Mutations in a nanobody modelled against a phage VRR-NUC domain

The nanobody covered a patch formed by one face of a helix, the loop following it and an adjoining strand. Its target was a VRR-NUC domain-containing protein from an uncultured Caudovirales phage.

Target sequence: MHQFIHVRVPVGKRLPMTVSEKIFQDQVIKVARMQQWLVFHASPSSPRPGVWRSDGNGFPDLVLVSTSVPSRGVIFCELKTAEGKLSAEQEKYARCLINAGIEYHLWRPRDLDAIAARLGRQAKIQ

Starting nanobody: QVQLQESGGGLVQAGGSLRLSCAASGNIFGDYTMGWYRQAPGKEREFVAAILDSGIELYADSVKGRFTISRDNAKNTVYLQMNSLKPEDTAVYYCASNSKKYWGQGTQVTVSS

Predicted starting complex, target first:
């Protein structure tokens, strides 16, 4: 009998996304949708046991596309906990996206106020 | 609006160093990514380095290990420390913010043999 067991997901160490990162990701997605962004969720959210997924090696976690305020544009973002770092593949995407003029962020839970401000309808882009 | 002003360019011999500064003024929101780009005569402007609000630094392969980008939030200023300069680094260097939405007017760097 598998109680809810989480496979005993230990604090943040052996999975691509920790439980706290998943909670943070859900918070960001909720804010984005409330502020009328389309959200593309790039990371595999539920790979089934034994099923290998096509790559997304290094691709940012979310792509946000503004629906009602075009000047807010498109955002690519990576979500990490406080100590998370970009992998080499993630860094390559970040560098190439920034060089292409695409807005890119690495966001952490401490950034929630700034995230809400950026995703709000009154983003100050002149 | 964001206004960017570069300074610190000049003429330097190969192997030398320069430190560029980019002072930002105006109302920066949402996307605090700051970057350095350069353009040599007859070439397209190319990425040199960027610093994200998170503090992560990104570099072009051609400058890794020689150039260092940094930020002083109290002064709203971004720096590019350029060491071991080569004649190939000769270019006009531009500061950009908000992932290339706002640009400075550029500062000339000339590295002589």
């Amino acid at each position: 009998m598998h109680q809810f067991i989480h496979v005993r997901v230990p604090v943040g160490k052996r999975l691509p996304m920790t439980v706290s990162e998943k909670i943070f990701q859900d918070q960001v997605i909720k804010v984005a949708r409330m502020q009328q962004w389309l959200v593309f969720h790039a990371s595999p959210s539920s790979p089934r046991p034994g099923v290998w997924r096509s790559d997304g090696n290094g691709f940012p976690d979310l792509v946000l596309v503004s629906t009602s305020v075009p000047s807010r544009g498109v955002i690519f973002c990576e979500l990490k906990t406080a100590e998370g770092k970009l992998s080499a593949e993630q860094e390559k995407y970040a560098r190439c996206l920034i060089n292409a003029g695409i807005e890119y962020h690495l966001w952490r839970p401490r950034d929630l106020d700034a995230i809400a401000a950026r995703l709000g309808r009154q983003a100050k882009i002149q | 609006q964001v206004q960017l002003q570069e300074s610190g360019g000049g003429l330097v011999q190969a192997g030398g160093s320069l430190r560029l500064s980019c002072a930002a003024s105006g109302n920066i929101f949402g996307d605090y990514t700051m970057g350095w780009y350069r353009q040599a005569p007859g070439k397209e402007r190319e990425f040199v380095a960027a610093i994200l609000d998170s503090g992560i630094e990104l570099y072009a392969d051609s400058v890794k290990g020689r150039f260092t980008i940094s930020r002083d939030n109290a002064k709203n200023t971004v720096y590019l420390q350029m060491n071991s300069l080569k004649p190939e680094d000769t270019a006009v260097y531009y500061c950009a913010s908000n992932s290339k939405k706002y640009w400075g007017q550029g500062t000339q760097v000339t590295v002589s043999s």

Residues are numbered sequentially along each chain, without an antibody numbering scheme. All structures and outcomes came from computational prediction rather than an assay. Each variant was made from, and compared with, the best design so far, called the baseline.

1. Binder Ser99, in CDR3, which hydrogen-bonded to the backbone of target Ile102, was mutated to Trp. Modelling suggested that the binder retained about the same affinity, and the baseline was unchanged. The indole lay against target Glu103 and His105, and framework Tyr37 reached target Asn99. The added packing may simply have offset the lost hydrogen bond.

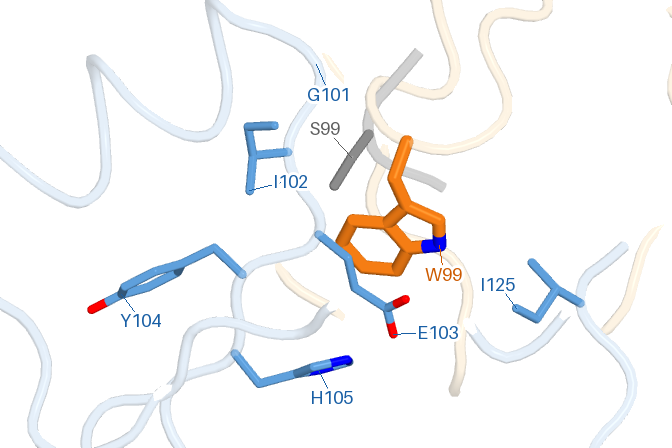
Binder Ser99 to Trp beside target Ile102, Glu103 and His105, with the old side chain gray, the new one orange and target residues blue. These views use one predicted model apiece and draw its polar contacts as dashes; the description keeps to bonds found in a majority of the models.

2. Binder Asp31 to Leu, in CDR1, was combined with Ser99 to Ala. Asp31 had grazed target His105, and Ser99 had bonded to the target Ile102 backbone. The pair was predicted to make an inferior binder and was dropped. The pose shifted, with Ala99 against target Gly101 and Ile102 and Leu31 making no steady contact. New contacts elsewhere, including a salt bridge from binder Lys64 to target Glu91, apparently did not compensate for the lost hydrogen bond.

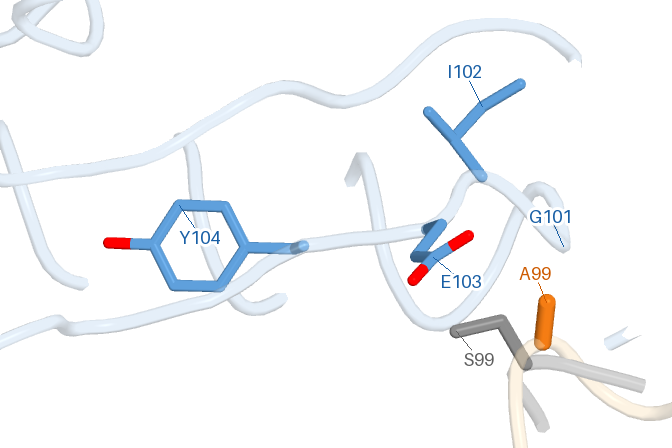
Binder Ser99 to Ala beside target Gly101, Ile102 and Glu103.

3. The binder received Ile28 to Thr, Ser54 to Asn and Ser99 to Tyr. Ile28 had no steady contact, Ser54 in CDR2 brushed target Leu106 and Arg110, and Ser99 bonded to target Ile102. This variant was predicted to outperform the baseline and replaced it. In a shifted pose, Asn54 hydrogen-bonded to the backbone of target Leu106, while Tyr99 covered target Ile98 and Gly101 to Glu103 and bonded to the Tyr104 backbone. Binder Ala50 replaced Thr33 against target Ile98, and Lys64 paired with target Glu91. Anchoring to the strand backbone plausibly helped, although no mutation was isolated.

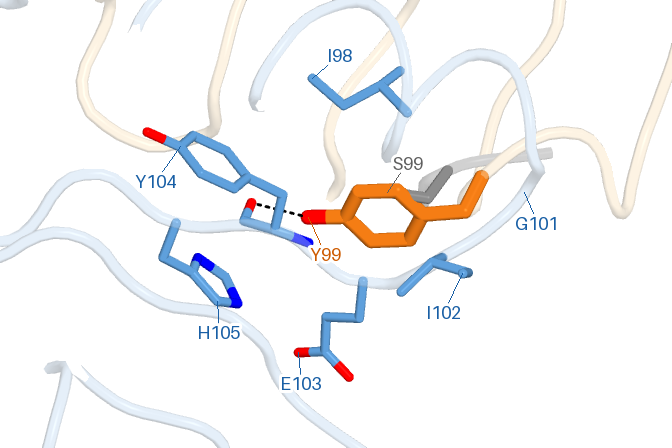
Binder Ser99 to Tyr beside target Ile98 and Gly101 to Tyr104.

4. Binder Ile56, in CDR2 and lightly touching target Leu106 and Arg108, was changed to Asn. Predicted binding was far looser, and the mutation was discarded. Asn56 packed against target Leu106 and hydrogen-bonded to Arg108, so the contacts did not explain the loss.

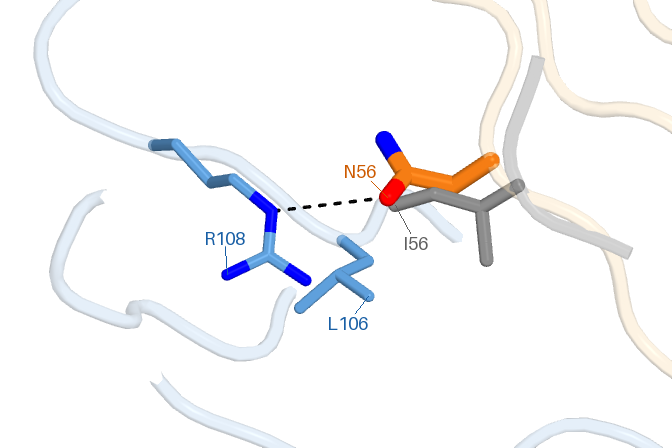
Binder Ile56 to Asn beside target Leu106 and Arg108.

5. Binder Leu58, in CDR2, rested on Glu91, Ala94 and Arg95 of the target helix and was mutated to Pro. Modelling suggested a large loss of affinity, so Leu58 stayed. The variant could not be placed reliably. Proline has less reach and no backbone NH, and may have distorted the binder's strand here.

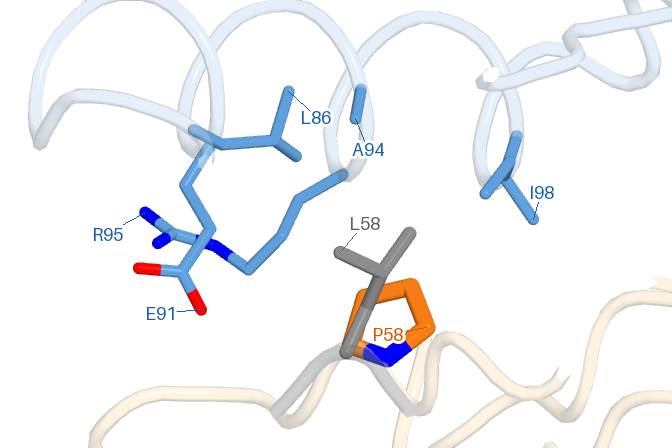
Binder Leu58 to Pro beside target Glu91, Ala94 and Arg95.

6. Binder Thr33 to Glu, Asn54 to Gly and Leu58 to Gln were combined. Thr33 had no steady contact, Asn54 bonded to the target Leu106 backbone, and Leu58 lay on the helix. The resulting binder was predicted to be far inferior and was rejected. Glu33 met target Ile98, but Gly54 lost its contact and Gln58 only skimmed the helix. Losing both a hydrogen bond and nonpolar packing probably outweighed a new bond from binder Asp53 to target His105.

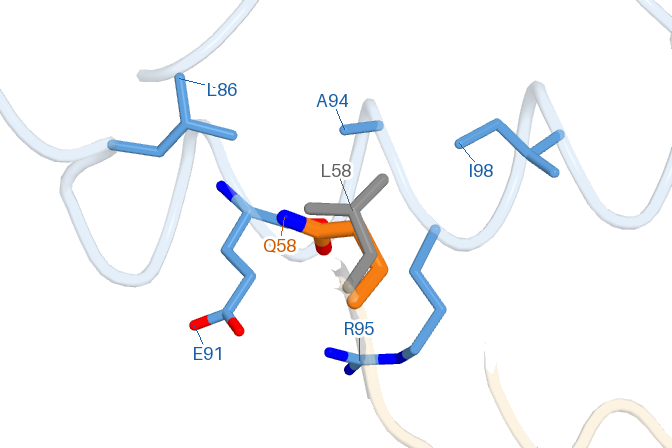
Binder Leu58 to Gln beside target Leu86, Glu91, Ala94, Arg95 and Ile98.

7. Binder Leu52, a CDR2 residue packed against target Tyr104, was replaced with Tyr. The baseline was expected to remain much the better binder and was kept. No dependable complex emerged, perhaps because the rigid ring could not fit where leucine met the strand.

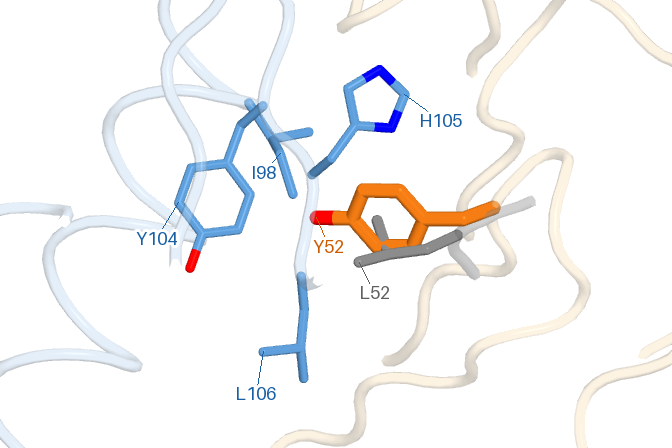
Binder Leu52 to Tyr beside target Tyr104, His105 and Leu106.

8. Binder Leu58, still against target Glu91, Ala94 and Arg95, was mutated to Phe. The variant was predicted to bind more tightly and became the baseline. Phe58 kept those contacts and also reached target Leu86, Ile98 and Tyr104. Binder Leu52 gained target His105, although Tyr99 lost its backbone hydrogen bond. The phenyl ring probably filled the largely nonpolar space between helix and strand more completely.

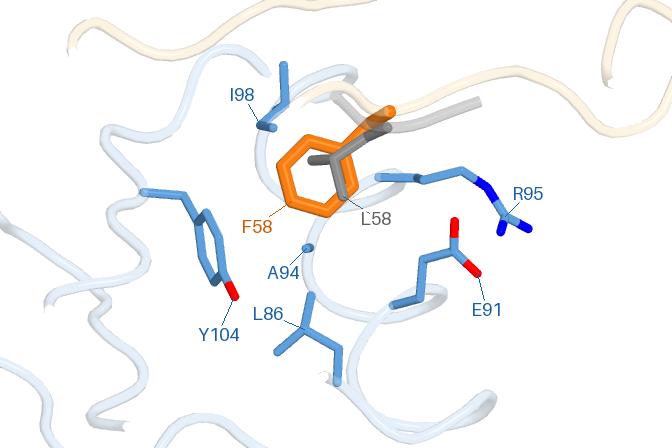
Binder Leu58 to Phe among target Leu86, Glu91, Ala94, Arg95, Ile98 and Tyr104.

9. Binder Tyr99 and Lys100 were both changed to Asn. Tyr99 had covered target Gly101 to Glu103, while Lys100 touched Gly101 and bonded to the backbone of target Asn99. Modelling suggested a gain in affinity, and both mutations were carried forward. Binder Asn99 lay against target Gly101 and Glu103. Binder Asn100 bonded to the backbones of target Ile98 and Asn99, and Tyr37 also bonded to that of Ile98. The smaller polar pair may have better satisfied the exposed carbonyls at the helix end.

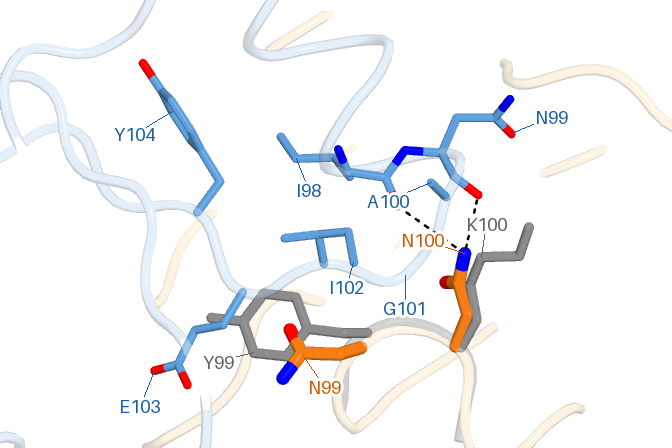
Binder Tyr99 to Asn and Lys100 to Asn beside target Ile98 to Glu103.

10. The binder received Tyr32 to Trp, Asn54 to Ile and Phe58 to Trp. Tyr32 had grazed target Arg121, Asn54 now bonded to target Asp111 as well as the Leu106 backbone, and Phe58 sat between helix and strand. The predicted binder was far inferior and was set aside. Its placement was uncertain. Isoleucine lacks a hydrogen-bonding side chain and Trp58 may have been too large, but these effects could not be separated.

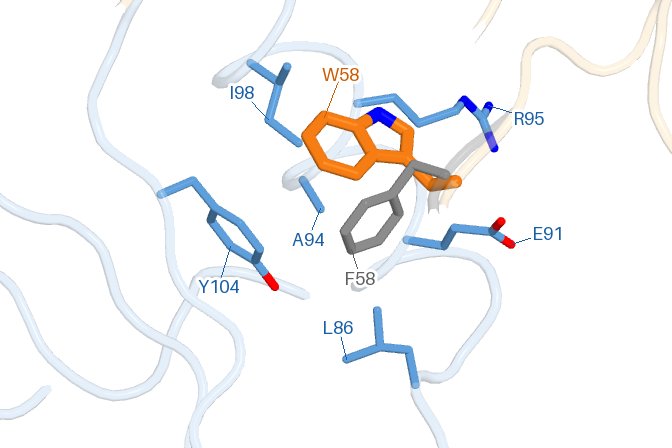
Binder Phe58 to Trp, laid onto the earlier pose, near target Leu86, Ala94, Ile98 and Tyr104.

11. Binder Asn54 to Asp was paired with Tyr59 to Phe. Asn54 had bonded to target Leu106 and Asp111, and Tyr59 had brushed target Arg95. The baseline was predicted to bind far better and was retained. The variant had no reliable pose. Asp54 would exchange a hydrogen-bond donor for a negative charge beside target Asp111, a plausible cause, although Phe59 may have contributed.

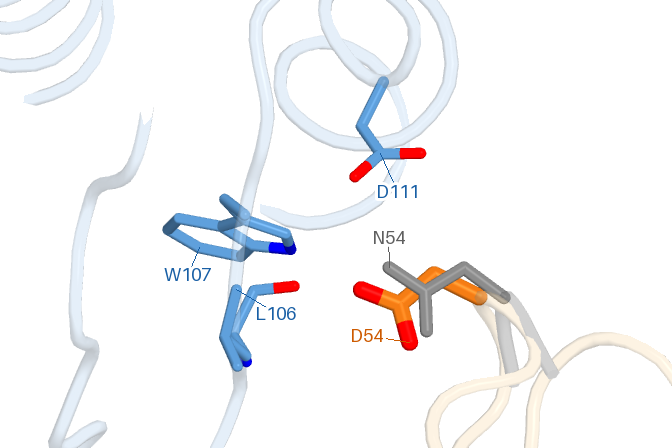
Binder Asn54 to Asp, laid onto the earlier pose, beside target Leu106 and Asp111.

12. Binder Asp31 to Met, Asn54 to His and Lys101 to Gln were combined. Asp31 now formed a salt bridge with target Arg121, Asn54 held target Leu106 and Asp111, and Lys101 had no steady partner. Computed binding was much looser, and none was kept. Met31 touched target Ala114, and His54 bonded to target Arg110 and Asp111 but not to the Leu106 backbone. Binder Phe58 lost target Tyr104, and the salt bridges from Asp31 and Lys64 disappeared, suggesting a poorer fit across the interface.

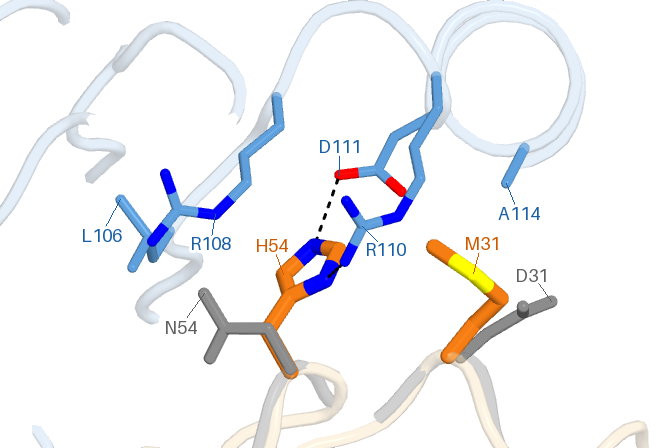
Binder Asn54 to His and Asp31 to Met near target Arg110, Asp111 and Ala114, with the old binder laid onto the new pose.

13. Binder Leu52, now against target Tyr104 and His105, was mutated to Phe. Modelling suggested a steep fall in affinity, and leucine was retained. As with Tyr52, no convincing pose was found, which pointed to the ring's size or shape rather than tyrosine's hydroxyl.

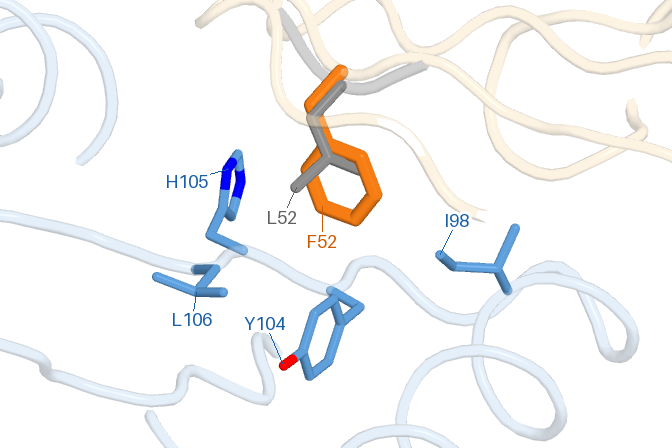
Binder Leu52 to Phe, laid onto the earlier pose, beside target Tyr104 and His105.

14. Binder Leu52 to Tyr was combined with Asp53 to Thr. Leu52 had packed against target Tyr104 and His105, and Asp53 had only grazed His105. The pair was predicted to make a far inferior binder and was dropped. The complex was again unresolved. Tyr52 had already had this effect alone, so little could be inferred about Thr53.

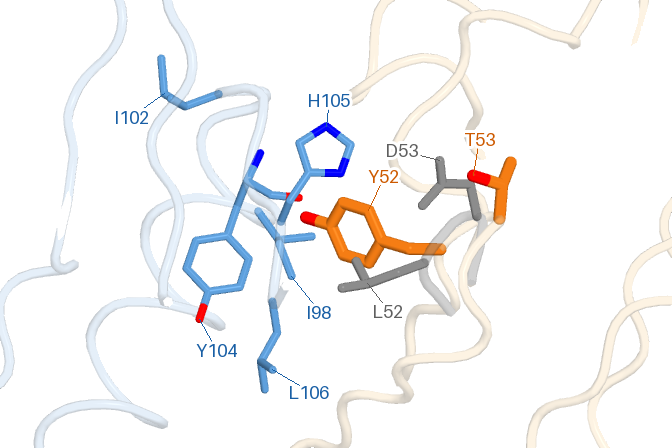
Binder Leu52 to Tyr and Asp53 to Thr, laid onto the earlier pose, beside target Tyr104 and His105.

15. Binder Ala50 to Ser was paired with Phe58 to Trp. Both original residues touched target Ile98, with Phe58 also spanning helix and strand. The baseline was expected to bind much better and stayed in place. The variant could not be positioned with confidence. The indole may have overfilled its site, or the hydroxyl may have suited nonpolar Ile98 poorly.

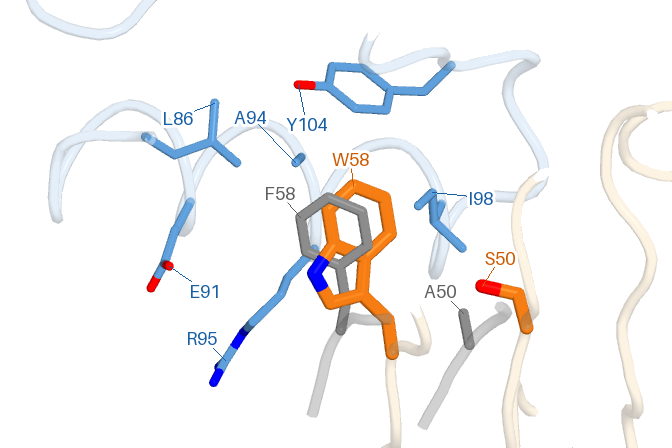
Binder Phe58 to Trp and Ala50 to Ser near target Ala94, Ile98 and Tyr104.

16. Binder Tyr32 to Glu and Asp53 to Pro altered residues that lightly touched target Arg121 and His105, respectively. Predicted binding was tighter, and this variant became the baseline. Pro53 packed against target His105, while Glu32 remained only marginally in contact with Arg121. Proline may have stiffened CDR2, and glutamate may have complemented the nearby positive charge, but neither was tested alone.

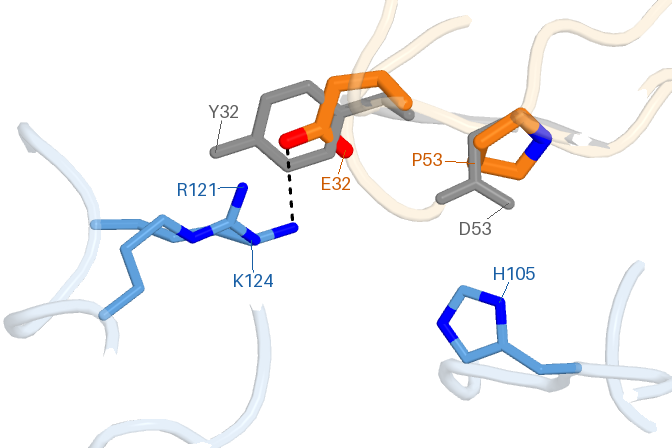
Binder Tyr32 to Glu and Asp53 to Pro near target His105 and Arg121.

17. The binder received Asp31 to Ile, Glu32 to Asp and Asn99 to Ser. Asp31 had paired with target Arg121, Glu32 had brushed it, and Asn99 had touched target Gly101 and Glu103. Modelling suggested a loss of affinity, so the baseline stood. Neither CDR1 position kept a steady contact, and Ser99 reached only target Gly101. The missing salt bridge and reduced packing probably accounted for the decline.

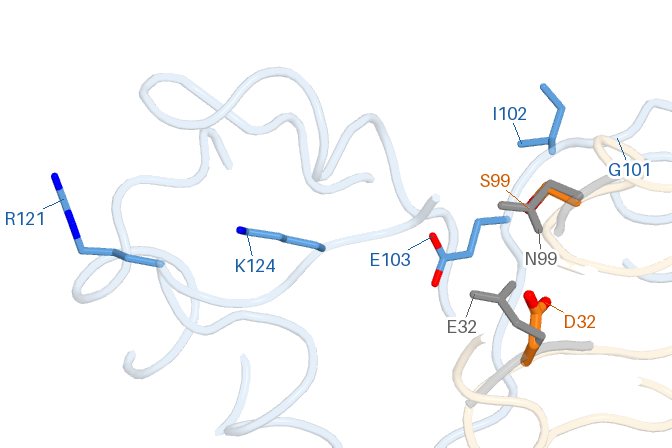
Binder Asn99 to Ser and Glu32 to Asp near target Gly101, Glu103 and Arg121.

18. Binder Asn54 to Tyr, Asn100 to His and Lys101 to Glu were combined. Asn54 had bonded to target Leu106 and Asp111, Asn100 had bonded to the helix end, and Lys101 had grazed target Gln126. The variant was predicted to be far inferior and was discarded. No trustworthy pose was obtained. Bulkier rings at both hydrogen-bonding sites may have disrupted their geometry.

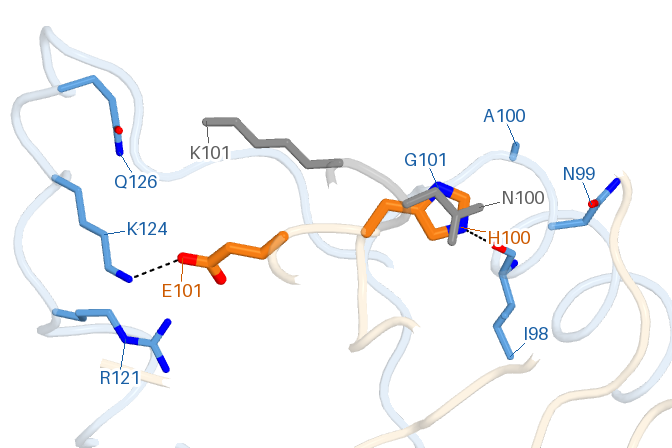
Binder Asn100 to His and Lys101 to Glu near target Ile98, Asn99, Gly101 and Gln126.

19. Binder Asn54 to His was paired with Asn99 to Trp. Asn54 had bonded to target Leu106 and Asp111, and Asn99 had rested on target Gly101 and Glu103. The baseline was predicted to remain much the better binder and was kept. Trp99 spread onto target Ile102 and His105, and His54 kept Asp111 but lost the Leu106 bond. Binder Pro53 left target His105, and Asn100 lost its bond to target Ile98. Broader packing apparently could not replace these contacts.

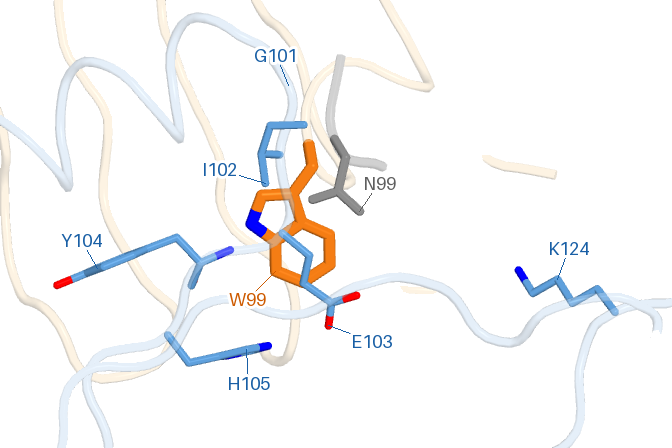
Binder Asn99 to Trp beside target Gly101, Ile102, Glu103 and His105.

The best design was variant 16, which had a confidently modelled interface and was predicted to bind far better than the starting nanobody. It carried Thr28, Glu32, Pro53, Asn54, Phe58, Asn99 and Asn100.

Final nanobody: QVQLQESGGGLVQAGGSLRLSCAASGNTFGDETMGWYRQAPGKEREFVAAILPNGIEFYADSVKGRFTISRDNAKNTVYLQMNSLKPEDTAVYYCASNNNKYWGQGTQVTVSS

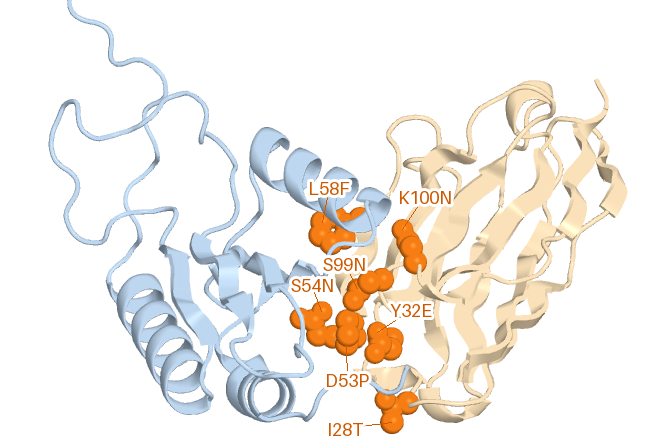
The final complex, with the target pale blue, the binder pale orange and side chains differing from the start as orange spheres.

The predictions favored a nonpolar centre with compact hydrogen-bonding residues on either side. Binder Phe58, the only improvement isolated by a single mutation, filled the space between target Leu86, the helix and Tyr104. Around it, binder Phe47 and Ala50 covered the helix, while Leu52, Pro53 and Ile56 covered the strand. On one side, binder Asn54 engaged the target Leu106 backbone and Asp111. On the other, binder Asn100 and Tyr37 bonded to the helix end, while position 99 accepted varied side chains. At the rim, binder Asp31, Asp61 and Lys64 complemented target Arg121, Arg95 and Glu91, respectively, although the latter two binder positions were never varied.

The predictions disfavored aromatic rings at binder position 52, Asn at 56 and Pro at 58. Every variant that replaced Asp31 or Asn54, or placed Gln or Trp at 58, also fared worse, though always alongside other mutations. Close fit and preserved backbone hydrogen bonds appeared to matter more than added bulk.